# Fitting a minibinder to a bacterial DUF4254 protein

How do you hold on to a surface that mixes oily side chains, charges of both signs and exposed backbone? Burying hydrocarbon is generally favourable, but a polar group stripped of its water needs a new partner. That is the problem posed by the helices and loops of this site on a bacterial DUF4254 domain-containing protein.

The target sequence: MDKALRIELLRRWLLVVFPSYLRYLSMLDKNRVWLDRFPLDRRTLVQRVLDEETAYCQRLADELEALGEYPELASYPEDAGRLNYLEMAVALQKTVERLEINVRRLSADRAEAAQDQAMAELLEDGIALLQRHIEELKPFALQWSSNASAT

The starting minibinder, 67 residues long: SREEDRNEFVEDKLQKALERVRELNDSGDASIASRAFILESVKFYASLSGDSVHSDLVEEILKAIDQ

Predicted structure:
């Protein structure tokens, strides 16, 4: 895999993973935008997920630096502001959906990097990371669903 | 050196973040999205150099955000 393509993949996944919906929601919760409370176990889970996202992004930045490049961050996705109008459970459902989309995209990039063992391992670690986050966040989002589907 | 170049890159990003926060404060802009982006970006960039390298500048940014 040539150097330019490595840099492109590293920059792409930095721009996707760091400005996550969950990171945006965590900032809204800390600033008391909602009156709803995260119970302690859910706040702990959210913080761990964000710490793991940051650690993965630090690996991406380290690989960029090794190639003579530096990370550039972008703003949150344009539609993140719509999360302000949603109940927390619905916003978490949206977060899971976006993670699922990102797993599919990352899997496609992993397949293209198959001949570059170092890149393939890095992208596979990202897939595993996002899949674990999906599994951990799904029950949390479903438990709090406000759609009253108890009928 | 690579370390010096990285520290210069990080410092430039943090200085620009401080400038942006001060512009938002001066204009009276209370945008949560803009401030959240600046805050999380500052934390990430500072982490690239180690916590102590830019600690005074990071503190100044955090104070400015709290206004």
């Amino acid at each position: 895999m040539d150097k330019a393509l490595r840099i492109e993949l590293l920059r792409r996944w930095l721009l996707v993973v760091f400005p996550s919906y969950l990171r945006y929601l965590s900032m809204l919760d800390k600033n008391r935008v909602w009156l709803d409370r995260f119970p302690l176990d859910r706040r702990t889970l959210v913080q761990r997920v964000l710490d793991e996202e940051t650690a993965y992004c630090q690996r991406l930045a380290d690989e960029l630096e090794a190639l003579g490049e530096y990370p550039e961050l972008a703003s949150y996705p344009e539609d993140a502001g719509r999360l302000n109008y949603l109940e927390m459970a619905v916003a978490l459902q949206k977060t899971v959906e976006r993670l699922e989309i990102n797993v599919r995209r990352l899997s496609a990039d992993r397949a293209e990097a198959a001949q570059d063992q170092a890149m393939a391992e890095l992208l596979e670690d990202g897939i595993a990371l996002l899949q674990r986050h999906i599994e951990e966040l799904k029950p949390f989002a479903l438990q709090w669903s406000s759609n009253a589907s108890a009928t | 050196s690579r370390e010096e170049d990285r520290n210069e890159f990080v410092e430039d990003k943090l200085q620009k973040a401080l400038e942006r926060v001060r512009e938002l404060n001066d204009s009276g802009d209370a945008s949560i999205a803009s401030r959240a982006f600046i805050l999380e970006s500052v934390k990430f960039y500072a982490s690239l150099s180690g916590d102590s390298v830019h600690s005074d500048l990071v503190e100044e940014i955090l104070k400015a955000i709290d206004q």

Every structure and binding effect here is computed rather than measured. Each design is made from the best design so far and compared with it, and all edits are to the binder.

## 1. K13W

Does K13W, in the first helix, improve binding to the target?

Prediction: No, a regression.

K13 forms a salt bridge with target E72. Tryptophan offers a broad ring but no charge, and the edited binder cannot be placed reliably on the target. Losing the charge pair is a plausible cause. We keep K13.

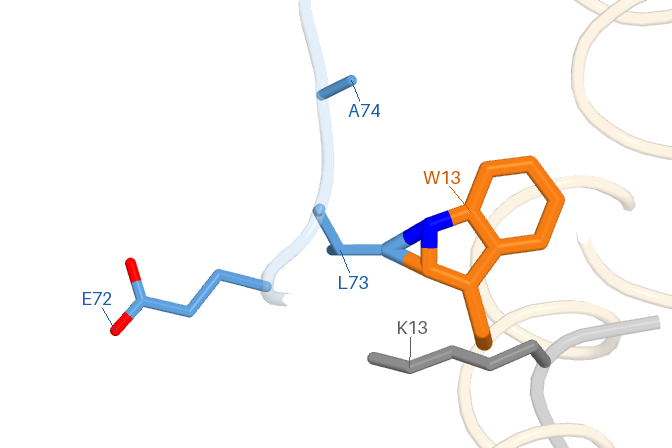
K13W beside target E72, L73 and A74, with the old side chain in gray, the new one in orange and target residues in blue. Throughout, dashed lines are the polar contacts of just the one model drawn; the text counts only contacts that most of the models share.

## 2. F9W

What's the verdict on F9W, one turn earlier?

Prediction: Favourable; modelled binding improves.

F9 lies against target loop residues Y70, P71 and E72, and tryptophan keeps those partners, perhaps covering them more fully with its larger ring. Binder K13 now also packs against target E72, while binder F44 loses contact with target P71. We carry W9 forward.

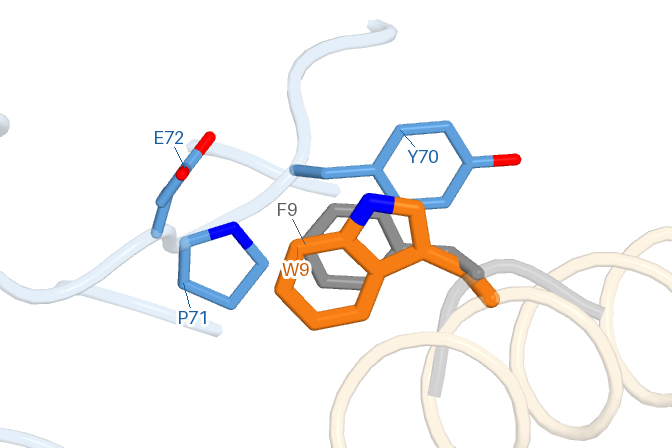
F9W with target Y70, P71 and E72.

## 3. R6H and I32M

Does a design with R6H and I32M retain, exceed or fall short of the binding of the best design so far?

Prediction: It falls short.

R6, in the first helix, makes a salt bridge with target E65; I32, in the second, rests against target V33. After the edits, no dependable complex emerges. Histidine, shorter and mostly neutral, may fail to sustain the bridge, but we cannot separate its effect from methionine's. Both edits are dropped.

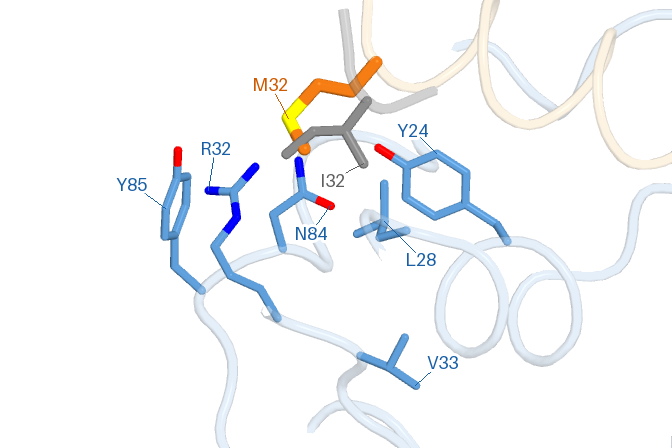
I32M among target Y24, L28, R32 and V33.

## 4. S41N

Is S41N, in the second helix, an improvement?

Prediction: Yes, binding is expected to improve.

Serine only grazes target F18 and L73. Asparagine reaches farther, packing against target L73 and hydrogen bonding to the backbone of target A74. Giving that loop backbone a polar partner probably helps, and binder F37 also gains contact with target P77. N41 joins W9.

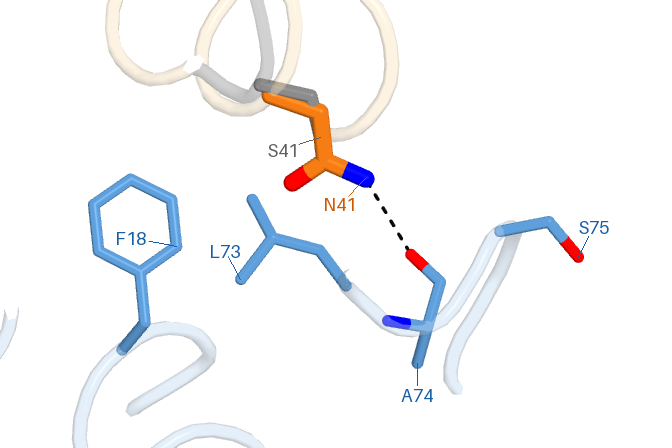
S41N with target F18, L73, A74 and S75.

## 5. E40K

What's the verdict on reversing a second-helix charge with E40K?

Prediction: Unfavourable, with far weaker computed binding.

E40 lies against target F18, R23 and M27 and forms a salt bridge with the arginine. Lysine would bring positive charge up to positive charge, which may explain why the binder takes a different position, with K40 merely skimming target residues 72 to 75. E40 stays.

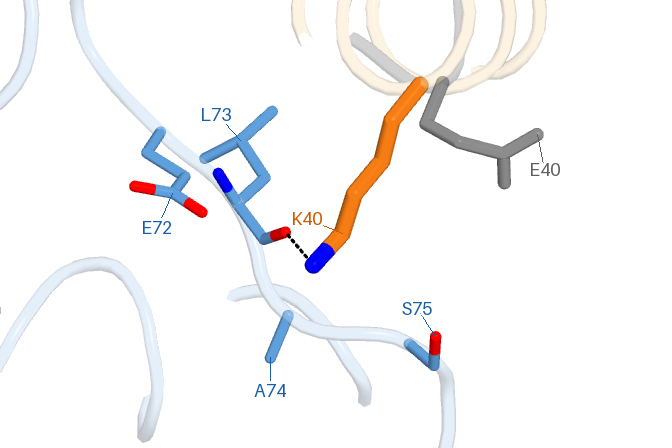
E40K near target E72, L73, A74 and S75, with the old binder laid onto the new pose.

## 6. R2E

Does R2E, at the start of the first helix, match, exceed or fall short of the best design so far?

Prediction: It falls far short.

R2 donates a hydrogen bond to the backbone of target E65. Glutamate's side chain cannot do that, and it brings negative charge towards an acidic residue. Either effect could explain why no convincing bound arrangement remains. We keep R2.

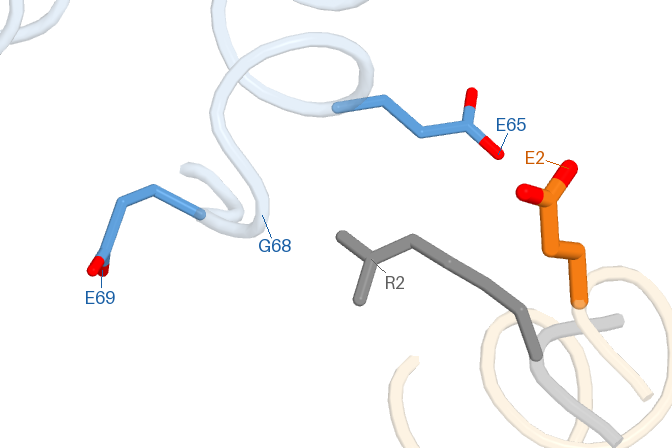
R2E beside target E65, G68 and E69.

## 7. L48F

Does L48F, late in the second helix, improve binding?

Prediction: No, a large regression.

L48 rests on target P71, a simple hydrophobic contact. With phenylalanine, the binder's placement becomes uncertain. Aromatic rings often sit well against proline, so the contacts do not explain this result. The edit is discarded.

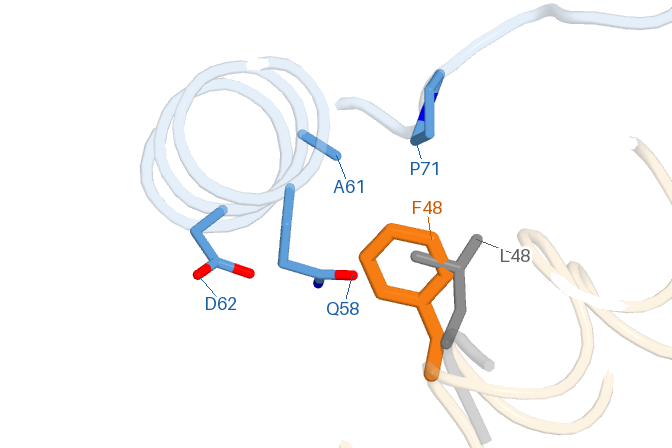
L48F with target Q58, A61, D62 and P71.

## 8. F37G

What should we make of F37G, in the same helix?

Prediction: Unfavourable; expected binding is weaker.

The F37 ring contacts target P19, Y24, P77 and A80, a largely nonpolar patch. Glycine has no side chain and only brushes target Y76. The lost packing is the likely cost, and glycine may also loosen the helix. F37 remains.

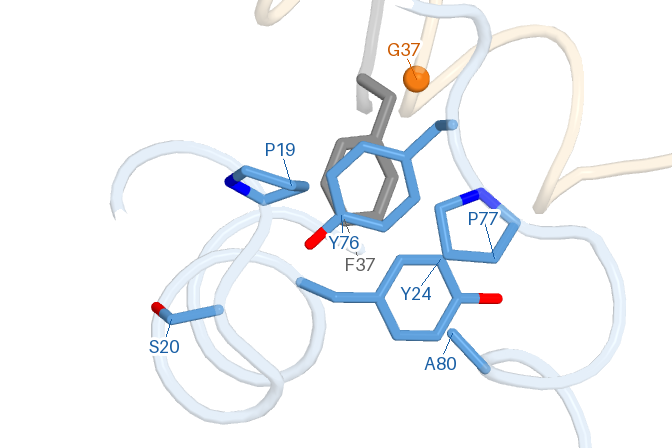
F37G among target P19, Y24, Y76, P77 and A80.

## 9. Y45I

Does Y45I retain, exceed or fall short of the binding of the best design so far?

Prediction: It falls short by a wide margin.

From the second helix, Y45 packs against target L73 and hydrogen bonds to its backbone. Isoleucine lacks both ring and hydroxyl, and scarcely reaches target P71 and L73. Binder W9 and K13 stop packing against target E72, and binder F37 trades target P77 for target F18. Although binder N41 gains packing with target A74, the hold on this loop seems to loosen. We keep Y45.

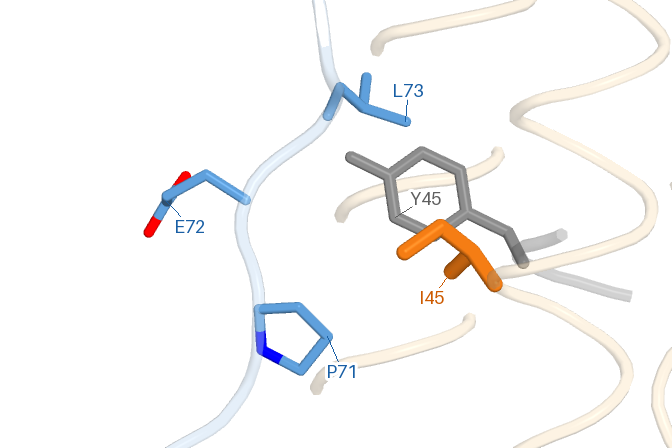
Y45I beside target P71, E72 and L73.

## 10. F44I

Does the neighbouring edit, F44I, represent an improvement?

Prediction: No, modelled binding drops sharply.

F44 nestles among target L14, F18, C57, Q58, A61 and L73, where helices meet the loop. With isoleucine there is no trustworthy fit. Being hydrophobic is apparently not enough: this pocket seems to need the reach and flat shape of the ring. F44 stays.

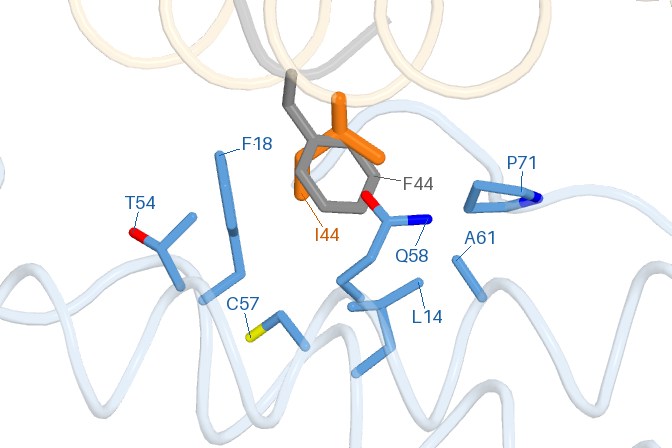
F44I among target L14, F18, C57, Q58 and A61.

## 11. E40Y

What's the verdict on E40Y?

Prediction: Unfavourable, with much weaker binding expected.

Tyrosine could in principle suit target F18 and M27, which E40 touches, but it cannot replace the salt bridge to target R23. The binder finds no well-defined position. Taken with E40K, this suggests that the negative charge itself matters. We retain E40.

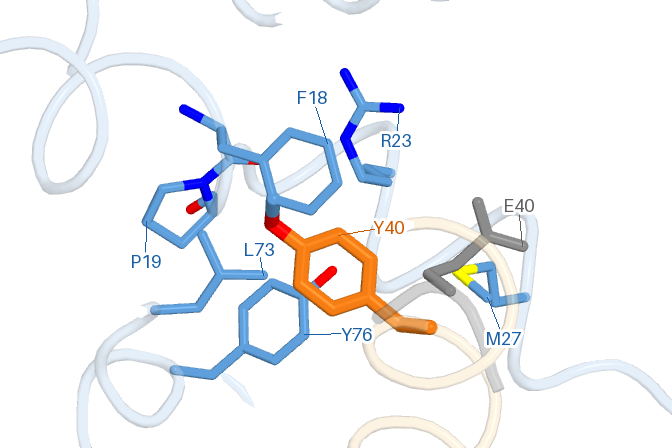
E40Y with target F18, P19, R23 and M27.

## 12. E40D and F44D

Do E40D and F44D together match, exceed or fall short of the best design so far?

Prediction: They fall far short.

D40 keeps the charge that pairs with target R23 but has less reach. D44 puts a charge where a ring filled the pocket around target F18 and L73. No reliable complex results. Burying a carboxylate should be costly, but neither edit is tested alone, so we cannot assign blame. Neither is kept.

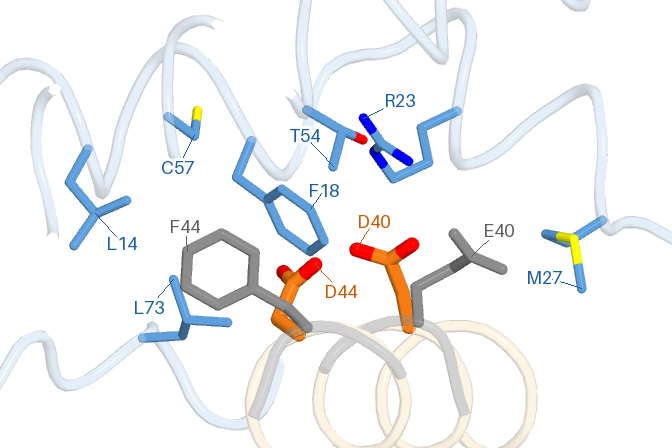
E40D and F44D near target L14, F18, R23, M27 and L73, with the variant laid onto the earlier design's pose.

## 13. I32V and A36G

Do I32V and A36G, both early in the second helix, improve binding?

Prediction: Yes, an improvement.

Beforehand, I32 contacts target L28 and A36 contacts target M27. Afterwards, V32 only grazes target M27 and D29, and G36 hardly meets that methionine. Lighter contacts do not explain a gain. Trimming might let the helix settle better, but that is conjecture. Both edits go forward, alongside W9 and N41.

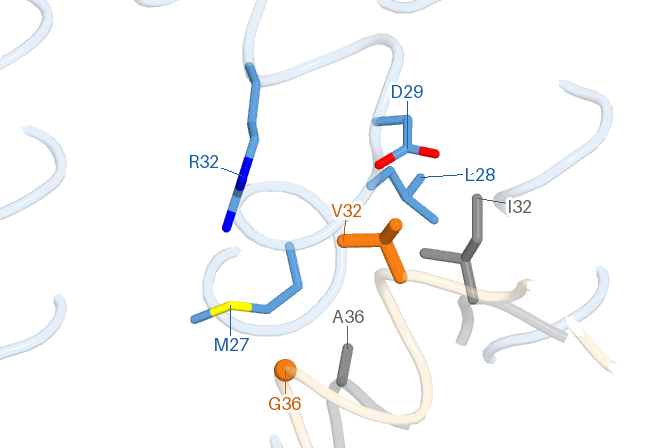
I32V and A36G with target M27, L28, D29 and R32.

## 14. L48W

How does L48W fare?

Prediction: Favourably; computed binding improves.

Leucine touches only target P71. Tryptophan keeps that contact, extends over target A61, E65 and Y70, and hydrogen bonds to target D62. Elsewhere, binder R2 gains packing against target E65, while binder R6 and F37 lose it against target Y70 and S75, respectively.

Why should tryptophan help when phenylalanine does not? Its broader ring carries an NH donor, which plausibly suits a nonpolar patch edged with acids. We carry W48 forward.

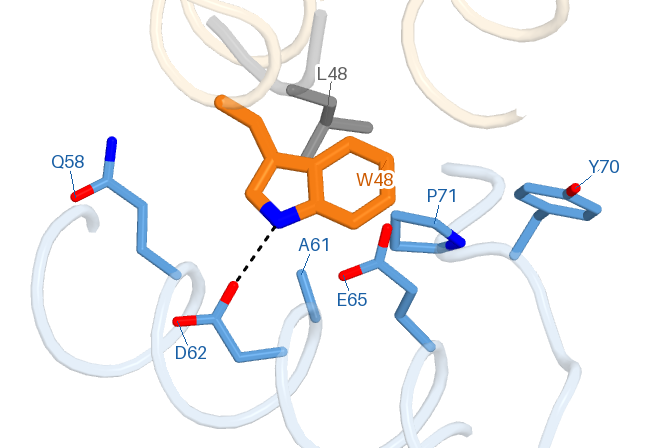
L48W among target A61, D62, E65, Y70 and P71.

## 15. D66N

Does D66N retain, exceed or fall short of the binding of the best design so far?

Prediction: It retains about the same binding.

Position 66 is in the third helix, where neither aspartate nor asparagine makes lasting contact with the target. Removing a charge away from the interface presumably matters little. We leave D66 in place.

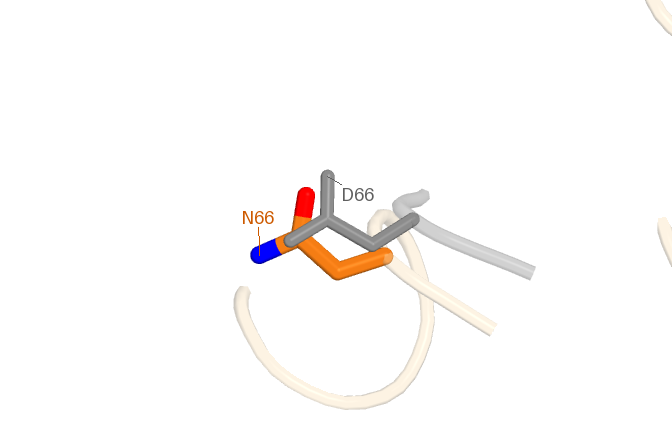
D66N, with no target residue close enough to be drawn.

## 16. G36S

Is G36S an improvement?

Prediction: No; modelled binding is neither clearly better nor worse.

Serine restores packing against target M27, which glycine only brushes. The added contact brings no evident benefit, suggesting that touching the methionine from this position counts for little. G36 stays.

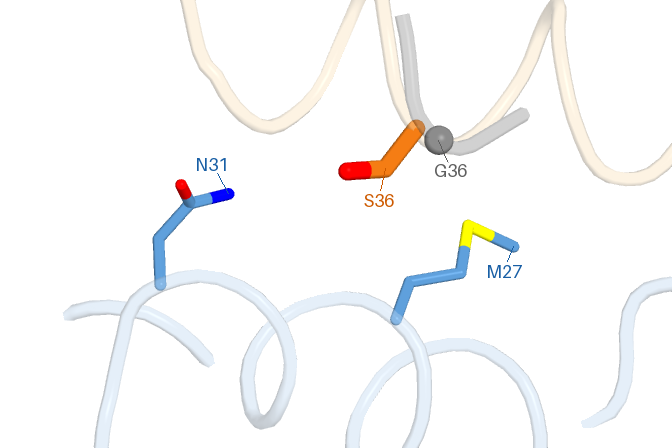
G36S beside target M27 and N31.

## 17. W48F

What's the verdict on W48F?

Prediction: Unfavourable, with far weaker predicted binding.

Phenylalanine still meets target A61, E65 and P71, but loses target Y70 and the hydrogen bond to target D62. Binder R6 picks up target Y70, while binder R2 and W9 lose packing against target E65 and E72, respectively.

Phenylalanine has now lost to both leucine and tryptophan. Perhaps a rigid ring beside these acids pays its way only when it also offers a hydrogen bond. We keep W48.

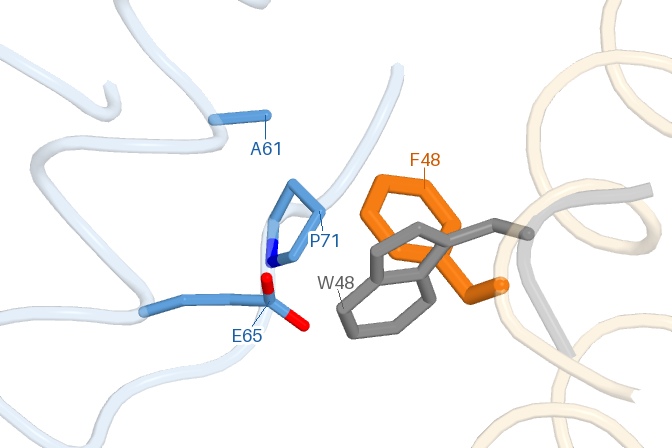
W48F near target A61, E65 and P71, with the old binder laid onto the new pose.

## 18. A33L and D66N

Do A33L and D66N together match, exceed or fall short of the best design so far?

Prediction: They roughly match it.

In the second helix, A33 touches target Y24, whereas leucine meets target M27 and L28. This looks like an even exchange of hydrophobic contacts. Position 66 again has no persistent partner on the target. Neither edit is adopted.

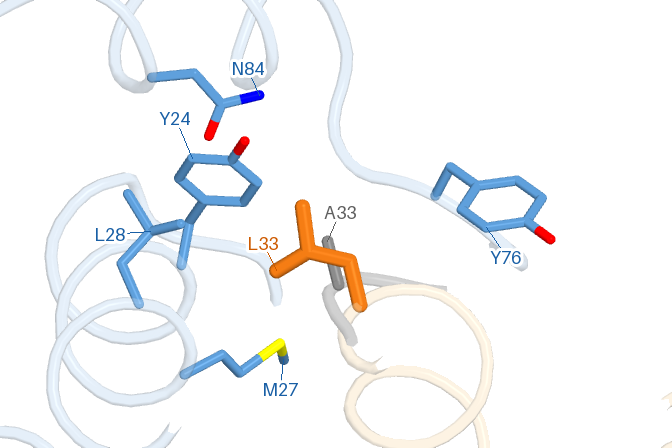
A33L with target Y24, M27 and L28.

## What does this target want from a binder?

The best design overall is design 14, carrying F9W, I32V, A36G, S41N and L48W. It is predicted to bind far better than the starting design, and its interface is modelled with confidence.

Its sequence: SREEDRNEWVEDKLQKALERVRELNDSGDASVASRGFILENVKFYASWSGDSVHSDLVEEILKAIDQ

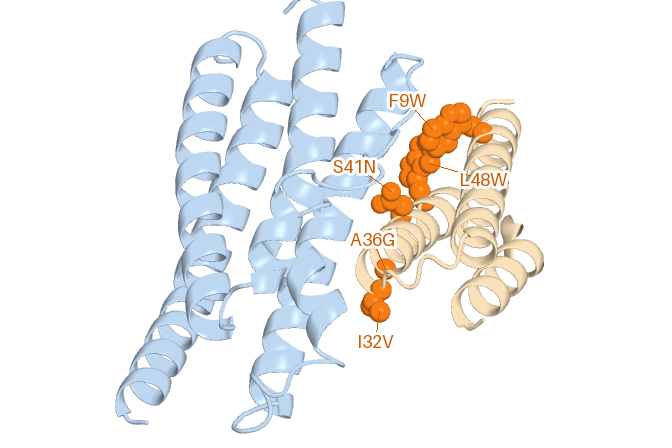
The whole final complex, with the target in pale blue, the binder in pale orange and side chains that differ from the start as orange spheres.

The predictions favour an aromatic face on the binder's second helix: F44 in the pocket by target F18 and L73, F37 on the patch around target P19 and Y24, and W48 across target P71 with a hydrogen bond to target D62. They also favour side chains that hydrogen bond to the target's loop backbone, as binder N41 and Y45 do, with binder W9 covering that loop from the first helix.

Around this core, they favour complementary charges: binder E40 against target R23, binder K13 against target E72, and binder R2 and R6 by the acidic patch around target E65, although R6 is edited only as part of a pair. Small residues serve at binder positions 32 and 36, while positions 33 and 66 appear tolerant.

The predictions argue against reversing or removing those interface charges, replacing the rings at binder positions 37, 44 and 45 with smaller side chains, and putting phenylalanine at position 48.